Reshaping a nanobody against HapK

A glutamate on a β-strand of the REDY-like protein HapK, from an Actinomycetes bacterium, brings a negative charge to a site rich in hydrophobic side chains. Here a nanobody aimed at that site is altered step by step. Every structure and every verdict on binding is computed, and none is measured.

The target, possibly one domain of the full protein: MKIFVLYRLKDGVSFDTYKRWSLGEDQPTLRVHTDVARFSVYATTAADASTAPYDVVEEIEVADLEAWTRVTESSDVKALGPAFEGFVDPDSVCILLGEEIAE

The starting nanobody: QVQLVESGGGLVQAGGSLRLSCAASGSIFSGSDVGWYRQAPGKQRELVAAISYGGDTDYADSVKGRFTISRDNAKNTVYLQMNSLKPGDTAVYYCNLELLLRMVEFSYWGQGTQVTVSS

A model of the two together, with the target as the first chain:
């Protein structure tokens, strides 16, 4: 199953600082978990406006929500919480559960 | 949208039994922790029993040995078997579903079901 996590960065947050944390801390921590089949992070912009509704889109692949909960409740992933809360506008967070339309 | 529907409440004599059910709509049940809470008039809502997404259970001291929580992930349903009921168990019982997705906590509540235990 796919999980999409969409959010804006807080006003005053440097995108370069977020990117360093994403590449150096967040992504490596999530990717050591065997339950995470894929984790990709995209910087996003609106095609038609200077201000996008989201700055970041995360694409996560897991077998099911039980597998994802095992990952998110692990101590190493929980330790990412303070930094994530410092970067991300909490009112902007949108989480979508996706199944591929196929066949 | 996630909706929780409690059922199985009613009027019962002291020493009797009831089985509460909480049916969840939506796709988030299997990754969620589920709890039964109760609220008597003029009192704060209190935890009665909880079951984790992995099946680990916890109980309030006042119900240990009398109540059993269980879950059926195939049916998106949590049960509370209540045995040896006492007048002090009289309350509205609420189902709560909690899930942590990417540092965002989701919490959902049912409408509640009344349990009345007569002496």
């Amino acid at each position: 199953m796919k999980i999409f996590v969409l959010y804006r960065l807080k006003d005053g947050v440097s995108f370069d600082t977020y990117k360093r944390w994403s590449l150096g801390e967040d992504q490596p921590t999530l990717r050591v978990h065997t339950d995470v089949a894929r984790f990709s992070v995209y910087a996003t912009t609106a095609a038609d406006a200077s201000t996008a509704p989201y700055d970041v889109v995360e694409e996560i692949e897991v077998a099911d929500l039980e597998a994802w909960t095992r990952v998110t409740e692990s101590s190493d992933v929980k330790a990412l919480g303070p930094a994530f809360e410092g970067f991300v506008d909490p009112d902007s967070v949108c989480i979508l559960l996706g199944e591929e339309i196929a066949e | 949208q996630v909706q929780l529907v409690e059922s199985g409440g009613g009027l019962v004599q002291a020493g009797g039994s009831l089985r509460l059910s909480c049916a969840a709509s939506g796709s988030i049940f299997s990754g969620s922790d589920v709890g039964w809470y109760r609220q008597a008039p003029g009192k704060q809502r209190e935890l009665v029993a909880a079951i984790s997404y992995g099946g680990d259970t916890d109980y309030a001291d006042s119900v240990k040995g009398r109540f059993t929580i269980s879950r059926d992930n195939a049916k998106n349903t949590v049960y509370l078997q209540m045995n040896s009921l006492k007048p002090g168990d009289t309350a509205v019982y609420y189902c709560n579903l909690e899930l942590l997705l990417r540092m965002v906590e989701f919490s959902y509540w049912g409408q509640g079901t009344q349990v009345t235990v007569s002496s």

Numbering runs sequentially along each chain and follows no antibody scheme. Each design is made from, and compared with, the best design so far. All swaps are in the nanobody.

Design 1. I28→W enlarges a CDR1 isoleucine that rests against the target's L65. The design is predicted to bind worse and is set aside. The model cannot place it reliably, and the indole may be too bulky for a spot that suits a smaller aliphatic group.

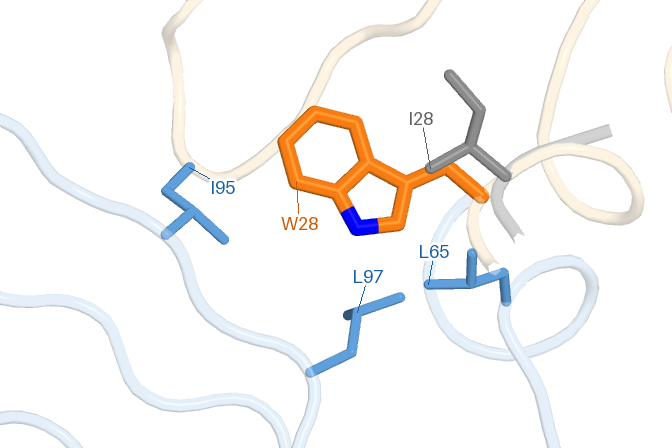
I28→W beside the target's L65, I95 and L97, with the old side chain gray, the new one orange and target residues blue. In every panel, a dashed line is a polar contact in that particular model; a bond that most other predictions lack is treated as absent in the text.

Design 2. G31→W adds a side chain to a CDR1 glycine whose backbone hydrogen-bonds to the target's T69. By the model, binding becomes far less likely, and no dependable pose emerges. Glycine probably lets the loop approach the target helix more closely than tryptophan can.

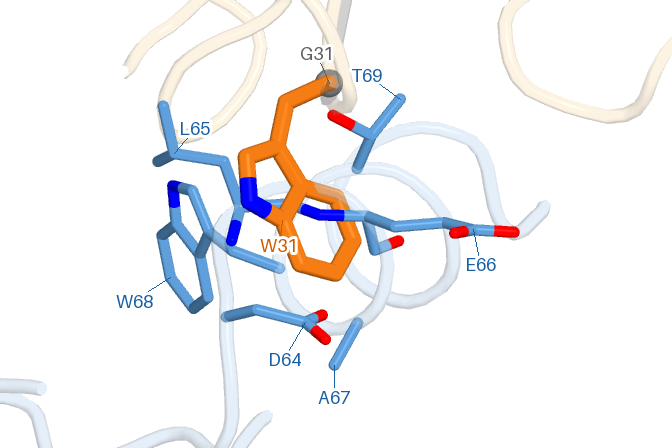
G31→W, laid onto the earlier pose, near the target's L65, E66, W68 and T69.

Design 3. I28→M/L101→I/R102→V/M103→H changes the residue on the target's L65 and three in CDR3. L101 touches the target's I95, and M103 lies against its V77, L80, G81 and F84. R102 runs along the target's V5, W68 and F84 and forms salt bridges with its D26 and E58. Predicted binding is far worse, with no clear placement. Losing the arginine's charge is a plausible cause, but the swaps cannot be judged separately.

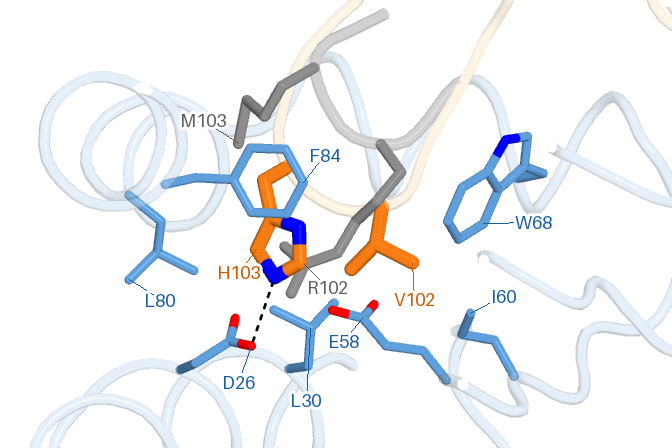
R102→V and M103→H among the target's D26, E58, W68, L80 and F84.

Design 4. L100→G removes the side chain of a CDR3 residue whose backbone hydrogen-bonds to the target's T72. This design is less likely to bind, by the model, and its pose is uncertain. Glycine can still make a backbone bond, so the cost may come from a floppier loop.

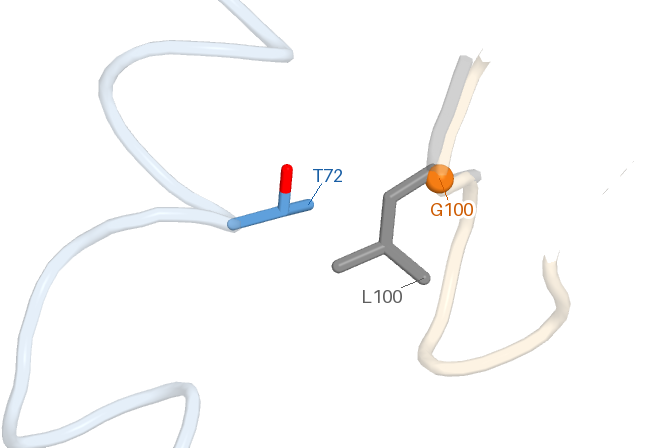
L100→G next to the target's T72.

Design 5. R102→T changes only the arginine that pairs with the target's D26 and E58. The nanobody is predicted to bind far worse and finds no convincing position. Arginine offers a long stem for hydrophobic neighbors and a positive tip for acids, and short, neutral threonine presumably replaces neither.

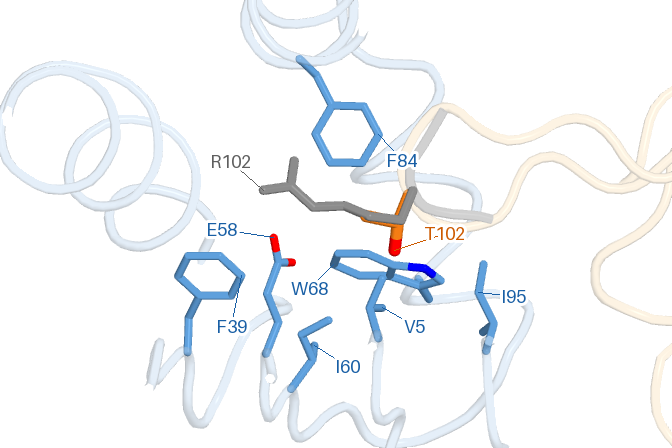
R102→T facing the target's V5, E58, W68 and F84.

Design 6. V104→L lengthens a CDR3 side chain that touches the target's I95. Predicted binding is about the same, so the starting nanobody remains the best design so far. The leucine meets the target's V93 instead, while the nanobody's R102 loses touch with the target's W68. One hydrophobic contact seems to be traded for another.

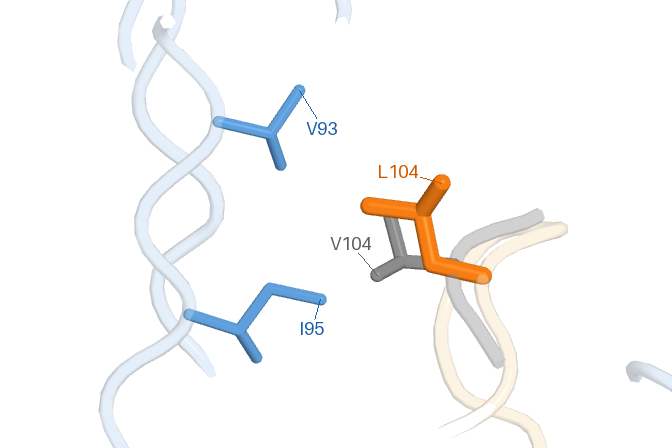
V104→L by the target's V93 and I95.

Design 7. M103→F puts an aromatic ring in place of the methionine lying against the target's V77, L80, G81 and F84. The design is predicted to bind better and becomes the best design so far. The ring keeps the same partners, and being flat and rigid it probably fills the space over the target's glycine more snugly. The gain comes even though the nanobody's L100 loses its hydrogen bond to the target's T72, and R102 its contact with the target's W68.

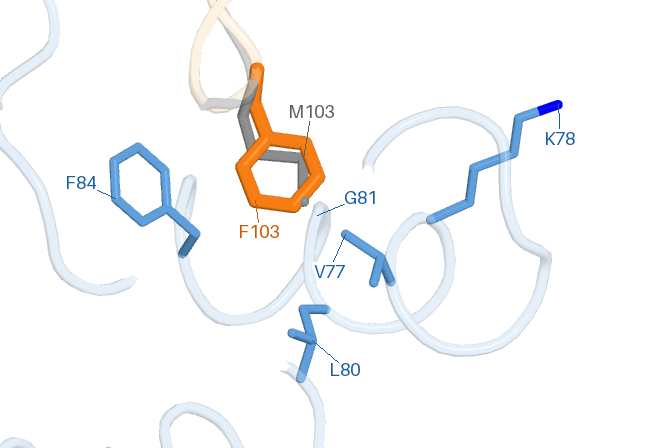
M103→F against the target's V77, K78, L80, G81 and F84.

Design 8. R102→I sets a purely hydrophobic residue where arginine touches the target's V5 and F84 and pairs with its D26 and E58. The model rates binding far less likely and gives no trustworthy pose. Hydrophobicity alone appears insufficient, perhaps because it leaves the target's acids without a partner.

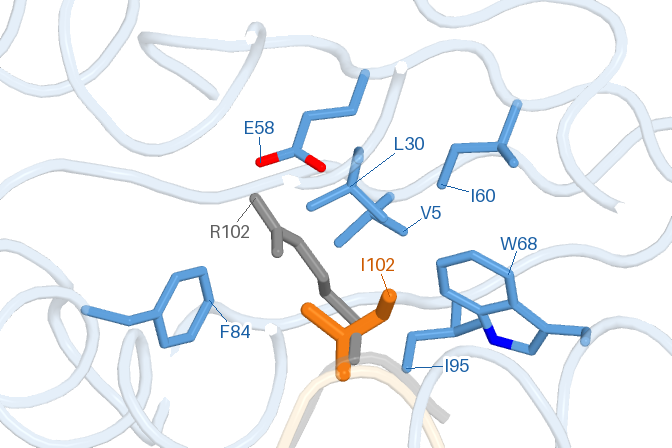
R102→I among the target's V5, E58, W68 and F84.

Design 9. F103→P replaces the ring that covers the target's V77, L80, G81 and F84. Predicted binding is far worse, and the placement becomes unreliable. Proline likely leaves much of that patch bare, and its constrained backbone may also disturb the neighboring arginine.

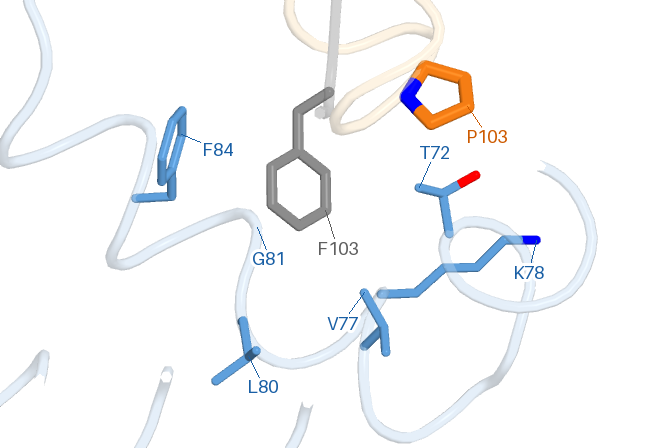
F103→P beside the target's V77, L80, G81 and F84.

Design 10. S27→F/G31→E/L100→F/R102→W alters both CDR1 and CDR3. S27 grazes the target's L65 and L97, and L100 its W68 and T72, while G31 bonds to its T69 and R102 to its D26 and E58. The design is far less likely to bind, by the model, and has no settled pose. Both G31 and R102 have proved sensitive alone, so the result says little about the two phenylalanines.

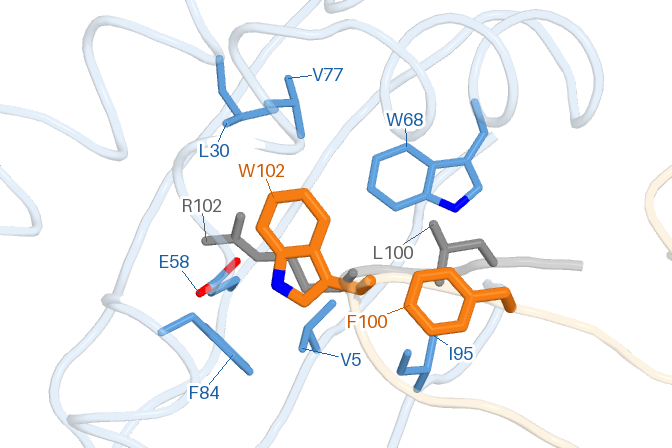
R102→W and L100→F near the target's V5, E58, W68, V77 and F84.

Design 11. S27→Y/G31→S/Y53→S/L99→M again changes the serine near the target's L65 and L97 and the glycine bonded to its T69. It also replaces Y53 of CDR2, which lies across the target's E66, T69 and R70, and L99 of CDR3, which skims its L65 and T69. The nanobody is predicted to bind far worse. Y27 gains contact with the target's L97 and a hydrogen bond to its E99, and M99 only brushes its L65. S31 touches the target's T69 without the backbone bond, and S53 makes no lasting contact. The weakened hold on that helix may outweigh the gains at position 27, though no swap is isolated.

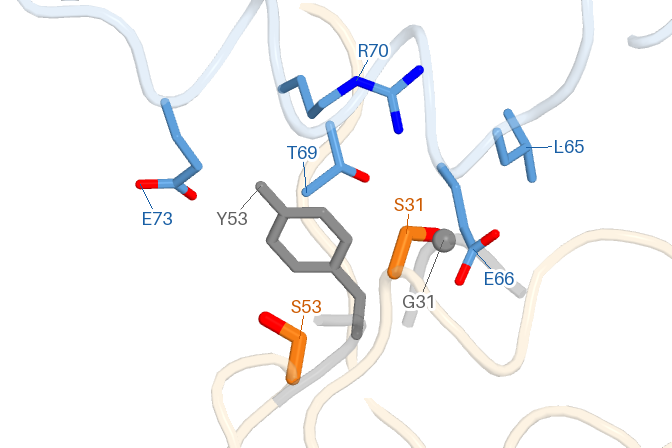
G31→S and Y53→S along the target's L65, E66, T69, R70 and E73.

Design 12. S30→Y enlarges a CDR1 serine in light contact with the target's L65 and E66. By the model, the design is far less likely to bind. The tyrosine merely grazes the target's E66, and so small a change in contacts does not explain so large a drop.

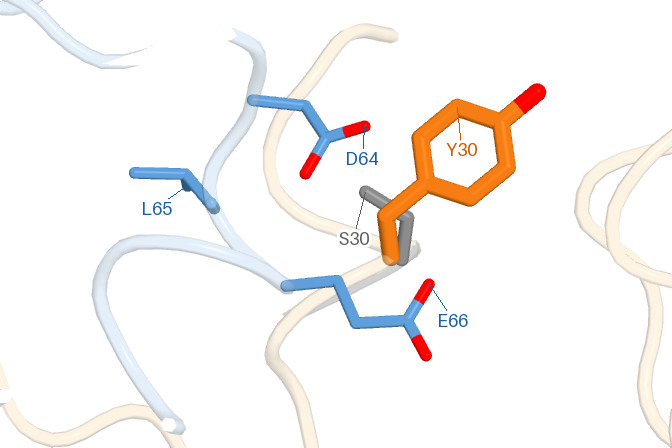
S30→Y near the target's D64, L65 and E66.

Design 13. S27→L/D33→G/Y53→D/R102→L spans all three CDRs. S27 skims the target's L65 and L97, D33 has no steady partner, Y53 covers the target's E66, T69 and R70, and R102 pairs with its D26 and E58. Predicted binding is far worse, with no dependable pose. Losing the arginine could suffice, and an aspartate near the target's E66 may add repulsion.

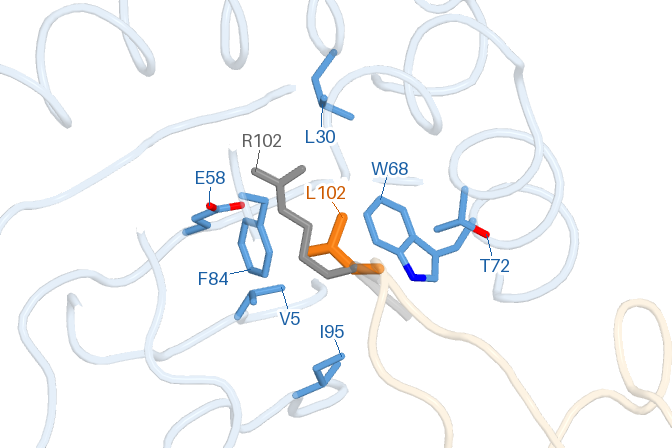
R102→L among the target's V5, E58, W68 and F84.

Design 14. S27→E/L99→P/L100→V/F103→H changes three residues that lightly touch the target around its L65, T69 and T72, plus the ring on its V77, L80, G81 and F84. The design is predicted to bind far worse and cannot be placed with confidence. Polar histidine may suit that patch poorly and proline may distort CDR3, but the blame cannot be assigned to one swap.

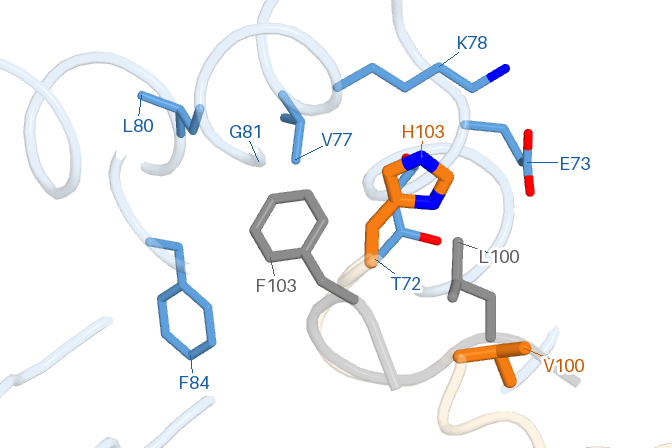
F103→H and L100→V near the target's T72, V77, L80, G81 and F84.

Design 15. L99→I moves the branch point of a side chain that only brushes the target's L65 and T69. The model finds this design more likely to bind, making it the best design so far. The isoleucine sits more firmly against the target's L65. That contact may help, and branching next to the backbone may also steady CDR3.

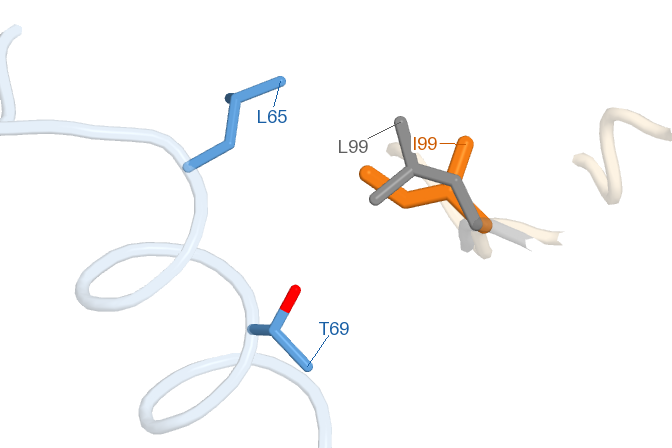
L99→I beside the target's L65 and T69.

Design 16. I28→L/V34→L/L100→V/F106→Y makes four conservative swaps. I28 rests on the target's L65, V34 has no steady target contact, L100 grazes the target's T72, and F106 lies on its I95. The design is predicted to bind better, and all four swaps are carried forward. L28 lightly touches the target's L65 and L97, the other three keep their roles, and I99 loses its firm contact with the target's L65. These contacts do not explain the gain, which belongs to the group as a whole.

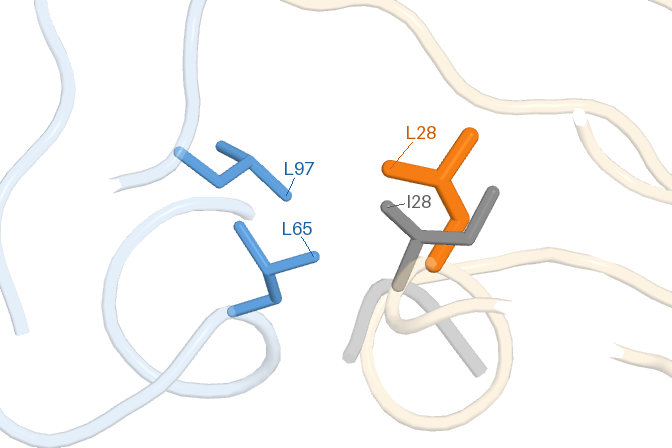
I28→L by the target's L65 and L97.

Design 17. Y106→P removes the CDR3 ring that lies on the target's I95. Predicted binding is essentially unchanged, and design 16 stays the best design so far. Proline makes no lasting contact, but the nanobody's V100 now presses against the target's T72 and hydrogen-bonds to it through the backbone. The nanobody's D33 also comes close to the target's E73, a like charge. Gains and losses may roughly cancel.

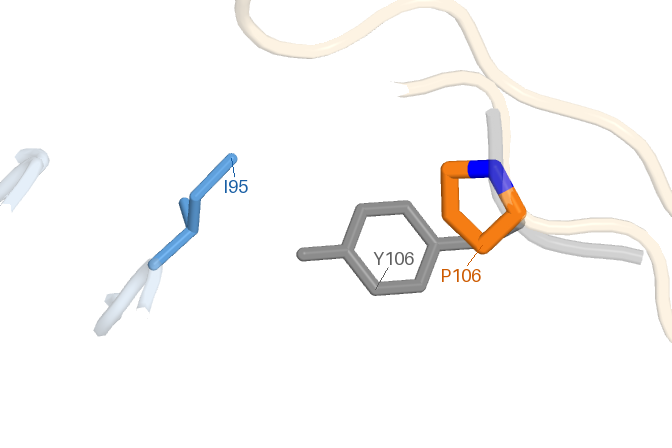
Y106→P next to the target's I95.

Design 18. Y53→W/R102→V/F103→H/Y106→V replaces the tyrosine on the target's E66, T69 and R70, and the arginine paired with its D26 and E58. It also changes the rings on the target's V77–F84 stretch and on its I95. Binding is far less likely, by the model, and the pose is unresolved. Disrupting positions 102 and 103 together is the probable cause, so tryptophan at 53 gets no fair test.

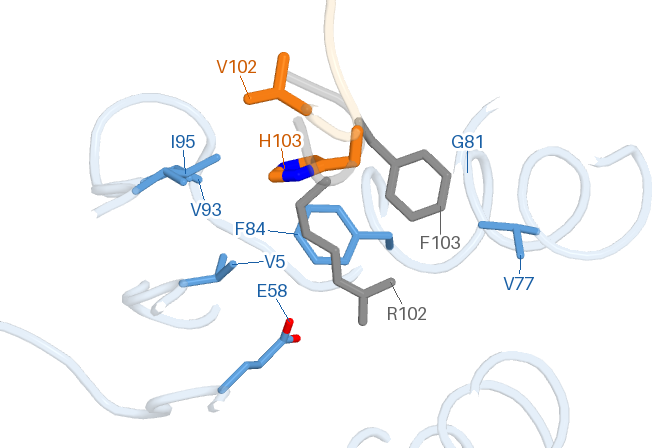
F103→H and R102→V, laid onto the earlier pose, near the target's V5, E58, V77, G81 and F84.

Design 16 is the best overall. It carries I28→L/V34→L/L99→I/L100→V/M103→F/F106→Y, has a confidently modelled interface, and is predicted to bind far better than the starting nanobody.

Its sequence: QVQLVESGGGLVQAGGSLRLSCAASGSLFSGSDLGWYRQAPGKQRELVAAISYGGDTDYADSVKGRFTISRDNAKNTVYLQMNSLKPGDTAVYYCNLEIVLRFVEYSYWGQGTQVTVSS

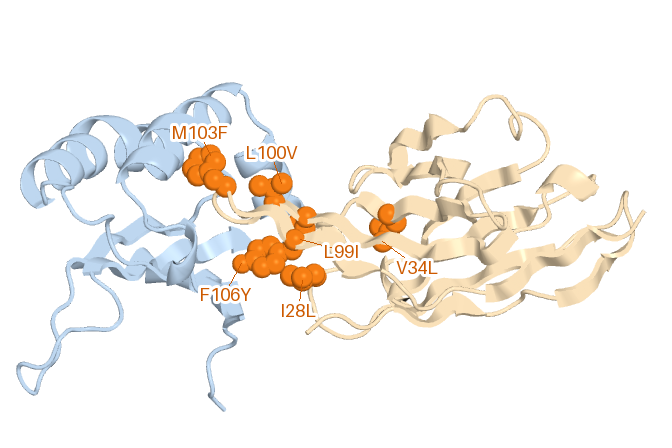
The final complex, with the target pale blue, the nanobody pale orange and the side chains that differ from the start as orange spheres.

The predictions favor a binder built around two adjacent CDR3 residues. Position 102 needs arginine's length and positive charge, to pass the target's V5 and F84 and reach its D26 and E58. Position 103 does best, among the residues tried, with phenylalanine against the target's V77, K78, L80, G81 and F84. Beside them, hydrophobic residues at 101, 104 and 106 cover the target's V93 and I95, with some freedom at 104 and 106.

On the helix bearing the target's T69, the predictions favor keeping glycine at 31 for its close backbone hydrogen bond, and tyrosine at 53, although that residue is never changed alone. Medium-sized aliphatic side chains suit 28, 99 and 100, with isoleucine preferred to leucine at 99. The changes to avoid are a neutral residue at 102, proline at 103, glycine at 100, and large aromatic rings at 28, 30 or 31.